The target is 50S ribosomal protein L29 from Candidatus Nomurabacteria.

Target sequence: MKENNNIERNTNFDFKLPKSFKSTEDAEEFGKNATQKQIEVLKTRREQLLIEFQEEMKKSRNQKAANIATQAQFCREAFEAYEKKLKSIK

Starting nanobody, numbered sequentially along the chain: EVQLVESGGGLVQPGGSLRLSCAASDYFSSLLVAGWYRQAPGKGREFVAAIMLGEFTFYADSVKGRFTISRDNSKNTVYLQMNSLRAEDTAVYYCAALPRGLSSSYYWGQGTQVTVSS

Modelled complex:
Amino acid sequence: MKENNNIERNTNFDFKLPKSFKSTEDAEEFGKNATQKQIEVLKTRREQLLIEFQEEMKKSRNQKAANIATQAQFCREAFEAYEKKLKSIK
Amino acid sequence: EVQLVESGGGLVQPGGSLRLSCAASDYFSSLLVAGWYRQAPGKGREFVAAIMLGEFTFYADSVKGRFTISRDNSKNTVYLQMNSLRAEDTAVYYCAALPRGLSSSYYWGQGTQVTVSS
């Protein structure tokens, strides 16, 4: 039975973040078009990625840790693109 | 290709200090992760310390407060300062690096021996 999952997903559009970035270009495009609120949520996501990275490294799960580090790098690139946008409007 | 060369290992007394170095080819200025693992005789390889994005540091609980990881981008080198060494720190220490924008597989050095004994 299909419940109202679309409605729940629609109520999240104001905080819509991709589940993961696919590339540097993907991250930079997100950052150029992001609102301040979206960047704040993405910063919280990166903090969680840093915690998960440490946990996976301690467990010697190197491939999982590498994937997490890649997403943390994409978050950094999104932040940098956002900051460059803010500076360009001076 | 990333090539990693460890140095700085040796024999030291308990309570002593050593500084390990890991020199890398061109890729350290663009690395996502650089770090250190160790392997004692008869044990699996275990995480020691890492630096991610050139700024976030991570440590195994057993070394936190005693070991410090750092990076010198101008020399493409990662360091592990090891203080207050204990017998249980005896191991082969391996440098590991994850390049930015390449495969998601780590590169590993050949290792350097650290021995802590009276």
């Amino acid at each position: 039975m299909k419940e109202n999952n679309n409605i729940e997903r629609n109520t999240n559009f104001d905080f819509k973040l991709p589940k993961s970035f696919k590339s540097t270009e993907d991250a930079e495009e997100f950052g150029k078009n992001a609102t301040q609120k979206q960047i704040e949520v993405l910063k919280t996501r990166r903090e969680q990625l840093l915690i998960e990275f440490q946990e996976e490294m301690k467990k010697s799960r190197n491939q999982k840790a590498a994937n997490i580090a890649t997403q943390a790098q994409f978050c950094r690139e999104a932040f940098e693109a956002y900051e460059k946008k803010l500076k360009s409007i001076k | 290709e990333v090539q990693l060369v460890e140095s700085g290992g040796g024999l030291v007394q308990p309570g002593g200090s050593l500084r390990l170095s890991c020199a890398a080819s061109d890729y350290f200025s663009s690395l996502l992760v650089a770090g250190w693992y160790r392997q004692a005789p008869g044990k699996g390889r275990e995480f020691v310390a890492a630096i991610m994005l050139g700024e976030f540091t991570f440590y195994a609980d057993s070394v936190k407060g005693r070991f410090t990881i750092s990076r010198d981008n101008s020399k493409n080198t990662v360091y592990l300062q090891m203080n207050s060494l204990r017998a249980e720190d005896t191991a082969v220490y391996y440098c590991a690096a994850l390049p930015r924008g390449l495969s998601s597989s780590y590169y590993w050095g050949q290792g350097t021996q650290v021995t802590v004994s009276s």

Every structure and binding effect described here is a computed prediction, and none has been measured.

Round 1. The template, meaning the best design so far, is the starting nanobody. Its L32 in CDR1 packs against target A69, T70 and Q73, while R100 in CDR3 touches Q73 and forms a salt bridge with E77. What does L32R/R100Y do?

Result: The predicted effect is strongly negative, and no reliable binding pose emerges. Placing a charge at a packing position or removing the salt bridge could be responsible.

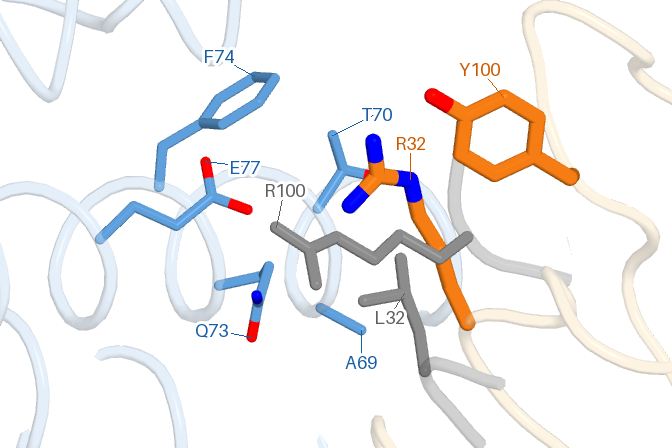
L32R/R100Y near target A69, T70, Q73 and E77, with old side chains gray, new ones orange and target residues blue. Only one of the repeated predictions is pictured each time, with dashes for its possible hydrogen bonds; the description keeps to bonds found in a majority of the models.

Round 2. Binder L53 in CDR2 rests on target A72, Q73 and R76, and its backbone hydrogen-bonds to R76. Binder S104 in CDR3 grazes target Q63. How does L53Y/S104D fare?

Result: The design is predicted to bind far worse, with no dependable pose. Tyrosine may fit the leucine's site poorly, though the added negative charge could also matter.

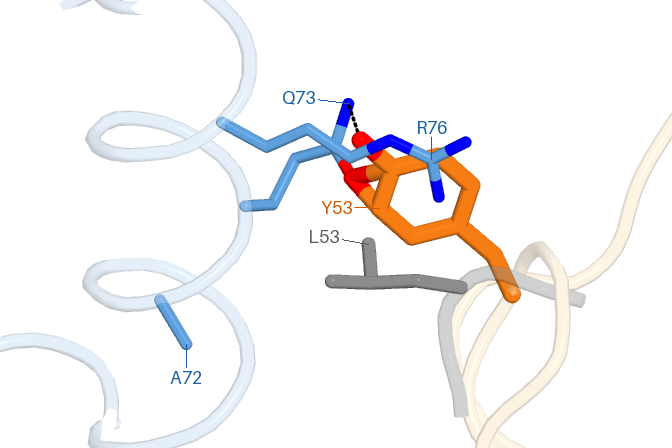
L53Y with target A72, Q73 and R76.

Round 3. Binder M52 in CDR2 contacts target L50, F53, A69 and A72, and binder L32 covers target A69, T70 and Q73. What follows from L32T/M52I?

Result: The pair is predicted to destabilize the complex severely, leaving the pose uncertain. Both new side chains branch close to the backbone, which might hinder packing, but there are no trustworthy contacts to check.

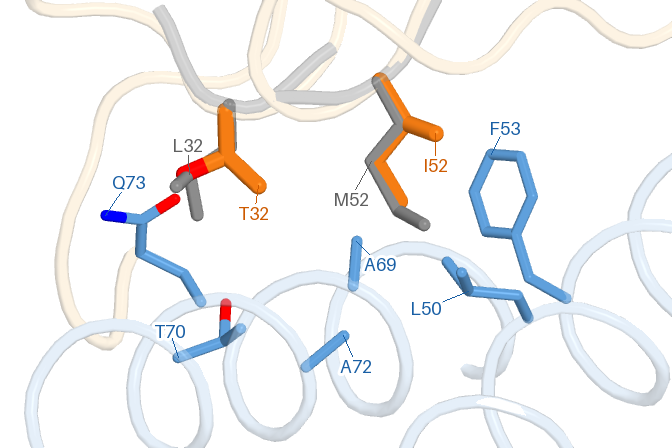
L32T/M52I with target L50, F53, A69, T70, A72 and Q73.

Round 4. Binder V33 in CDR1 lies against target F53, which binder M52 touches along with L50, A69 and A72. What happens with V33A/M52L?

Result: The substitutions are predicted to stabilize the complex greatly, and this design becomes the template. Binder A33 still meets target F53, and L52 contacts just F53 and A69. In the framework, Y37 gains a hydrogen bond to the backbone of target M57, while D61 loses its salt bridge to target K58. More compact side chains may let the binder settle better around target F53, although neither substitution can be credited alone.

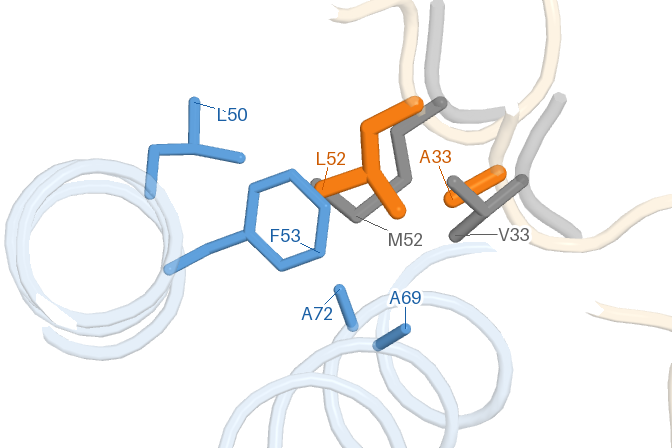
V33A/M52L with target L50, F53, A69 and A72.

Round 5. Binder L32 sits on target A69, T70 and Q73, and L98 in CDR3 sits on target A66. Does L32I/L98V make a difference?

Result: Predicted binding is essentially unchanged, so the template stays. Both new residues keep the same partners, and binder A50 picks up target F53. These sites appear to tolerate a different aliphatic shape.

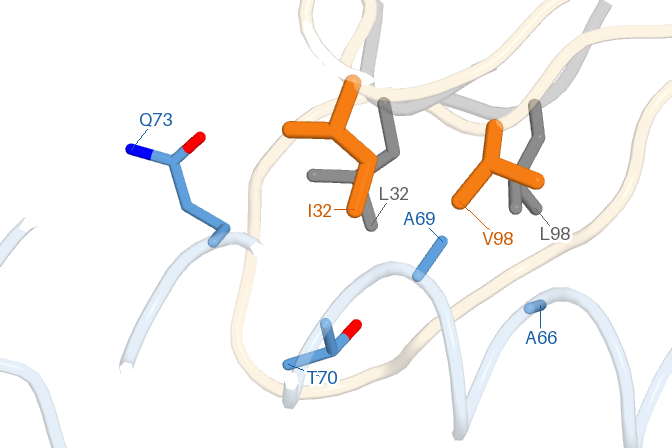
L32I/L98V with target A66, A69, T70 and Q73.

Round 6. Binder L53 engages target A72, Q73 and R76, whereas Y59 in CDR2 only brushes target Q54 and K58. What is the effect of L53E/Y59F?

Result: The predicted effect is strongly negative. Binder E53 forms a salt bridge with target R46, touches Q73 and hydrogen-bonds to its backbone, but gives up A72 and R76. Binder F59 only skims target Q54. The new polar contacts probably cannot replace the leucine's fit.

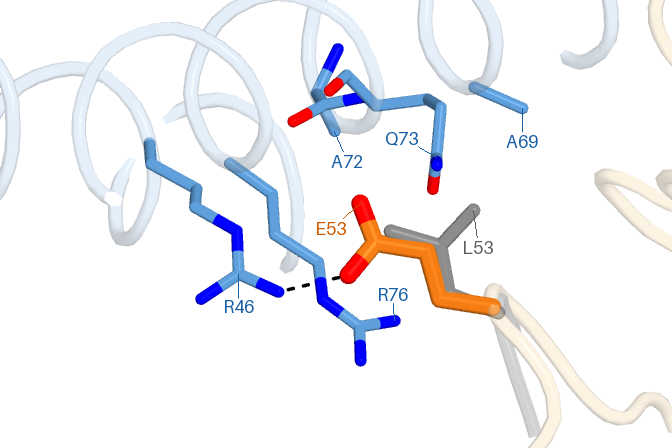
L53E with target R46, A72, Q73 and R76.

Round 7. Binder S105 in CDR3 has no stable partner, while L53 has its contacts with target A72, Q73 and R76. Where does L53Y/S105R lead?

Result: This design is predicted to bind much worse. Binder Y53 packs on target A72 and Q73 and hydrogen-bonds to the backbones of A69 and Q73, but loses R76. Binder R105 hardly reaches target Q63. Binder L32, A33 and Y37 each lose an interaction too, suggesting that the larger ring shifts the interface.

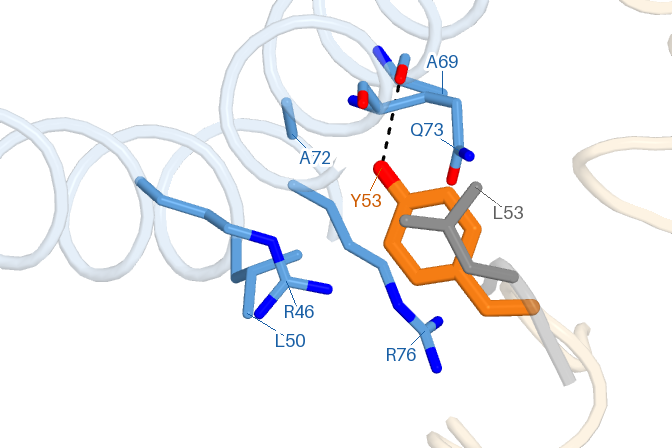
L53Y with target A69, A72, Q73 and R76.

Round 8. Binder L52 packs against target F53 and A69, and its neighbour L53 against A72, Q73 and R76. How does the complex respond to L52T/L53A?

Result: A large destabilization is predicted, and no convincing pose is found. Shortening both leucines probably removes too much nonpolar surface from CDR2.

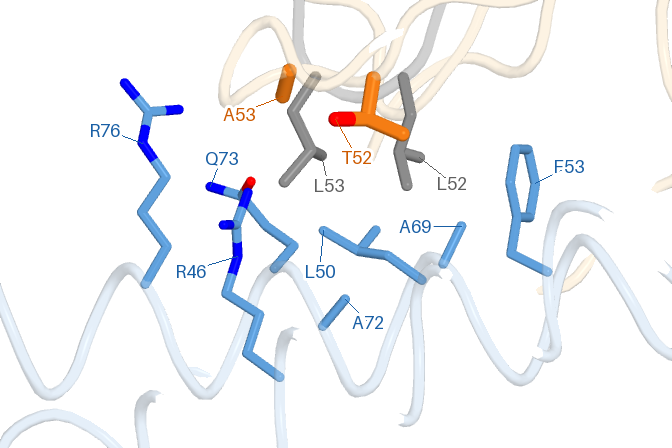
L52T/L53A with target F53, A69, A72, Q73 and R76.

Round 9. In CDR2, binder F56 leans on target R46 and L50, and F58 on target L50, F53 and Q54. What comes of F56N/F58T?

Result: Predicted binding is far worse, and the binder cannot be placed with confidence. Small polar side chains are likely poor replacements for two rings covering the hydrophobic patch around target L50.

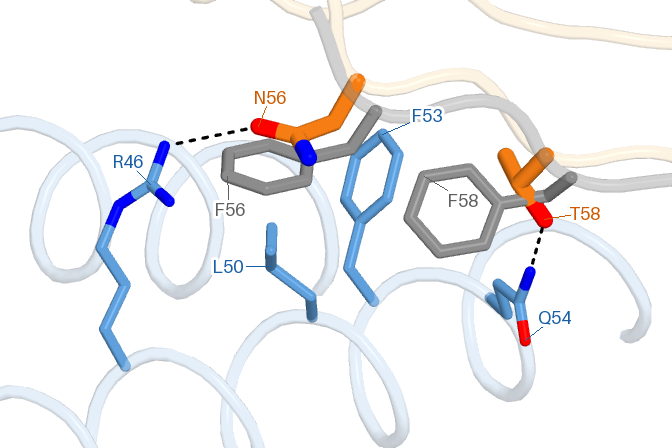
F56N/F58T with target R46, L50, F53 and Q54.

Round 10. Binder F58 spans target L50, F53 and Q54, and binder S105 has no lasting contact. What about F58T/S105K?

Result: The pair is predicted to destabilize the complex sharply. Binder T58 touches and hydrogen-bonds to target Q54 but leaves L50 and F53, and K105 finds no steady partner. Binder L53 and F56 lose packing on target R76 and R46, respectively. Binder S104 gains hydrogen bonds to target Q63 and T70, which apparently do not make up for the lost packing.

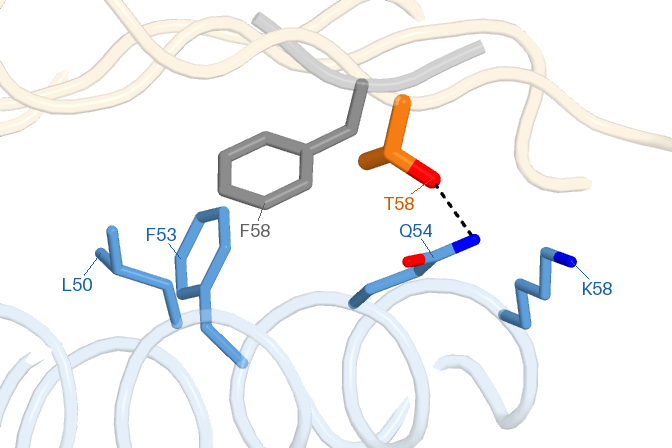
F58T with target L50, F53 and Q54.

Round 11. Binder L52 meets target F53 and A69. Binder R100 now hydrogen-bonds to target T24, besides touching Q73 and pairing with E77. What does L52W/R100K bring?

Result: The predicted effect is negative and large. Binder W52 adds target L50 and A72, and E55 gains a salt bridge to target R46. However, K100 holds no steady contact, and binder L53 loses target A72 and R76. The bulky indole may displace its neighbour, though the lysine's share is unresolved.

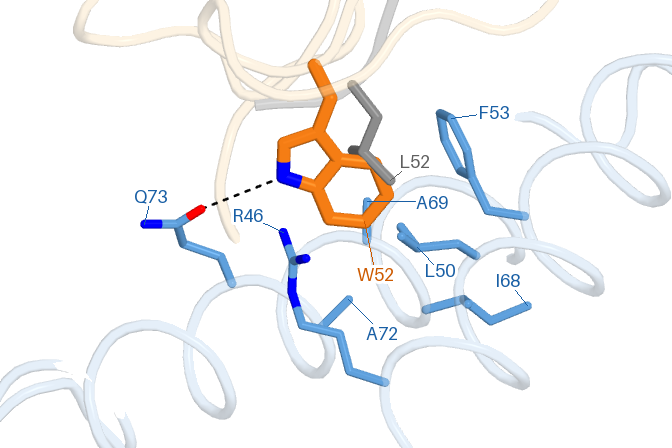
L52W with target L50, F53, A69 and A72.

Round 12. With binder L52 on target F53 and A69, and S104 at the edge of target Q63, how does L52F/S104I compare?

Result: It is predicted to bind far worse. Binder F52 extends to target L50 and A72, and I104 packs on Q63. Binder L53 again suffers, losing A72, Q73 and its backbone hydrogen bond to R76. As with tryptophan, a ring at position 52 seems to gain contacts at the next residue's expense.

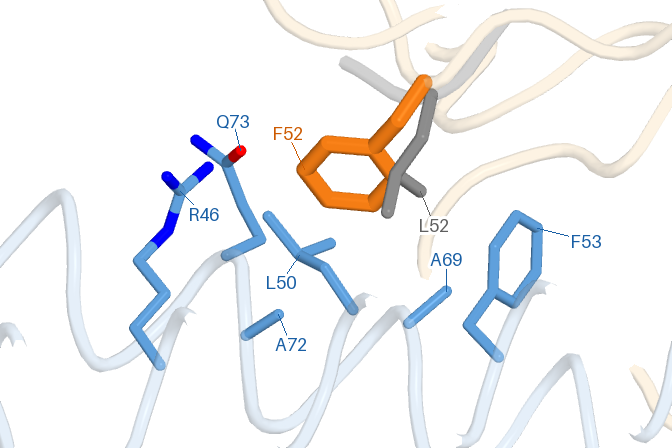
L52F with target L50, F53, A69 and A72.

Round 13. Binder L53 contacts target A72, Q73 and R76, and F56 contacts target R46 and L50. What happens under L53P/F56P?

Result: The prolines are predicted to destabilize the complex heavily. Binder P53 only grazes target Q73 and R76, P56 has no stable contact, and L52 loses target A69. New contacts from binder A50 and W108 do not offset this. Proline restricts the backbone and may reshape CDR2, besides offering less packing surface.

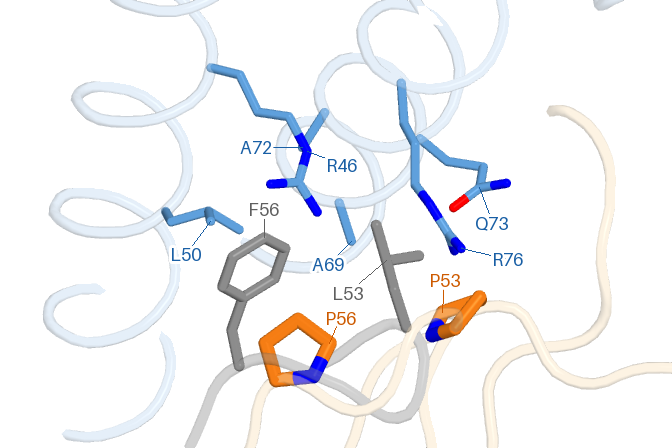
L53P/F56P with target R46, L50, Q73 and R76.

Round 14. Binder E55 in CDR2 forms a salt bridge with target R76, and R100 engages target T24, Q73 and E77. What does E55Q/R100K do?

Result: The predicted effect is about neutral, and the template is kept. Binder Q55 hydrogen-bonds to target R76, while K100 barely reaches E77. Neither salt bridge seems essential, which points to the tryptophan as the likelier problem in round 11.

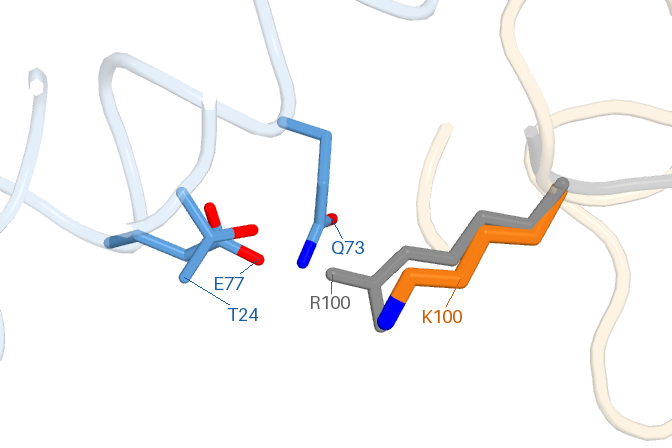
R100K with target T24, Q73 and E77.

Round 15. Binder L32 lies over target A69, T70 and Q73, and L53 over A72, Q73 and R76. How does L32E/L53M fare?

Result: Much worse binding is predicted. Binder M53 keeps all the leucine's interactions, E32 loses only target T70, and binder A50, S104 and W108 gain contacts, so the contacts do not explain the drop. One possibility is the cost of partly burying a charge near target A69.

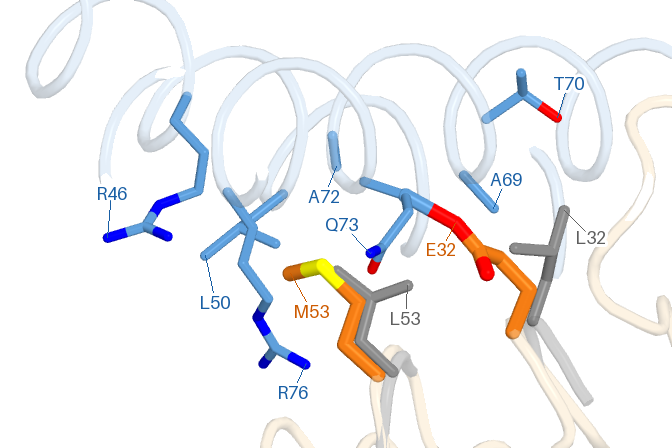
L32E/L53M with target A69, T70, A72, Q73 and R76.

Round 16. In CDR3, binder S105 has no steady partner and Y106 packs against target N62. What follows from S105R/Y106F?

Result: The pair is predicted to stabilize the complex, and this design becomes the template. Binder F106 contacts target M57, N62, A65 and A66, while R105 only brushes Q63 and A66. The backbone of binder S104 hydrogen-bonds to Q63, and framework W108 meets N62, although binder L32 loses A69 and T70. Removing the hydroxyl may let the ring settle into a largely nonpolar site, but the arginine could contribute too.

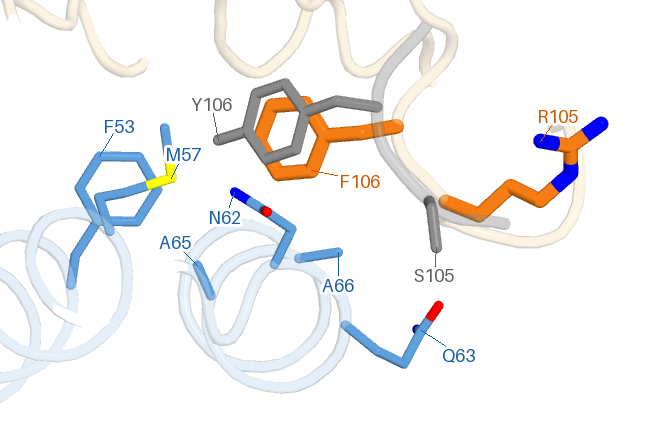
S105R/Y106F with target M57, N62, Q63, A65 and A66.

Round 17. Binder L53 retains target A72, Q73 and R76, and F56 now rests on target L50 alone. What is the effect of L53W/F56I?

Result: The design is predicted to bind worse. Binder W53 keeps the backbone hydrogen bond to target R76 but none of the packing, while I56 touches target L50 and Q54. Other contacts shift, with binder A33 losing target F53 and F58 trading L50 for M57. Tryptophan probably suits this site less well than leucine.

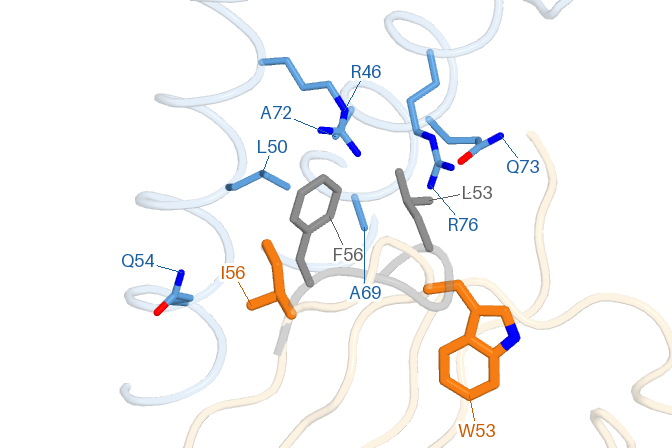
L53W/F56I with target L50, Q54, A72, Q73 and R76.

Round 18. Binder L32 now touches only target Q73, and L98 touches A66. What comes of L32V/L98V?

Result: Predicted binding is about the same, and the template stands. Binder V32 contacts target A69 and Q73, and V98 keeps A66. A few contacts appear elsewhere, while binder R100 loses its hydrogen bond to target T24. Both positions seem to accept a smaller aliphatic residue.

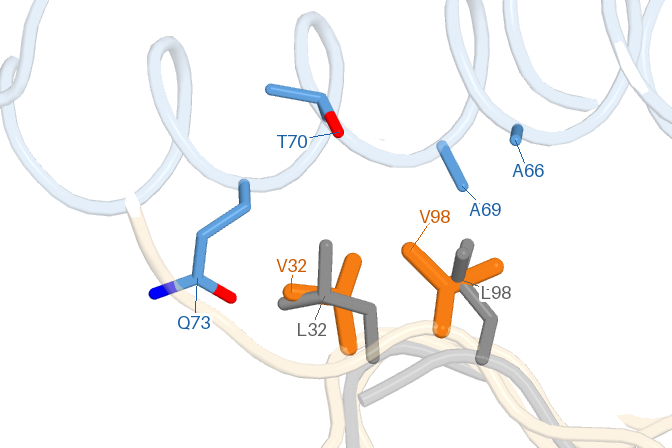
L32V/L98V with target A66, A69 and Q73.

The best design overall comes from round 16 and carries V33A/M52L/S105R/Y106F. It is predicted to bind far better than the starting nanobody, with a confidently modelled interface.

Final sequence: EVQLVESGGGLVQPGGSLRLSCAASDYFSSLLAAGWYRQAPGKGREFVAAILLGEFTFYADSVKGRFTISRDNSKNTVYLQMNSLRAEDTAVYYCAALPRGLSSRFYWGQGTQVTVSS

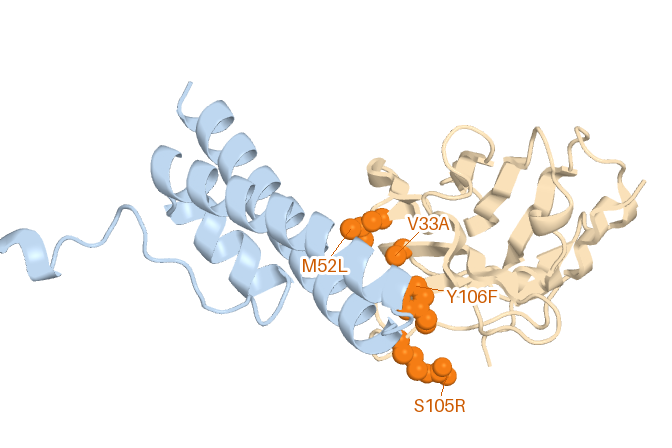
The final complex, with the target pale blue, the binder pale orange and side chains that differ from the start as orange spheres.

The predictions favor well-fitted nonpolar side chains along this target's helices. Around target L50, F53 and A69, they favor binder A33 together with L52, supported by phenylalanines at 56 and 58. Leucine is preferred at binder position 53, against target A72, Q73 and R76, since every design that replaces it fares worse, though always with a second substitution. Around target M57, N62, A65 and A66, the favored residue is binder F106, accompanied by R105, with framework Y37, F47 and W108 adding contacts nearby.

Binder positions 32 and 98 tolerate modest aliphatic changes, and the salt bridges from E55 and R100 appear dispensable. The predictions argue against aromatic rings at 52 or 53, charges at 32 or 53, prolines at 53 and 56, and small polar replacements for the hydrophobic residues of CDR2. Extra contacts alone are a poor guide, especially when they cost binder L53 its hold on the target.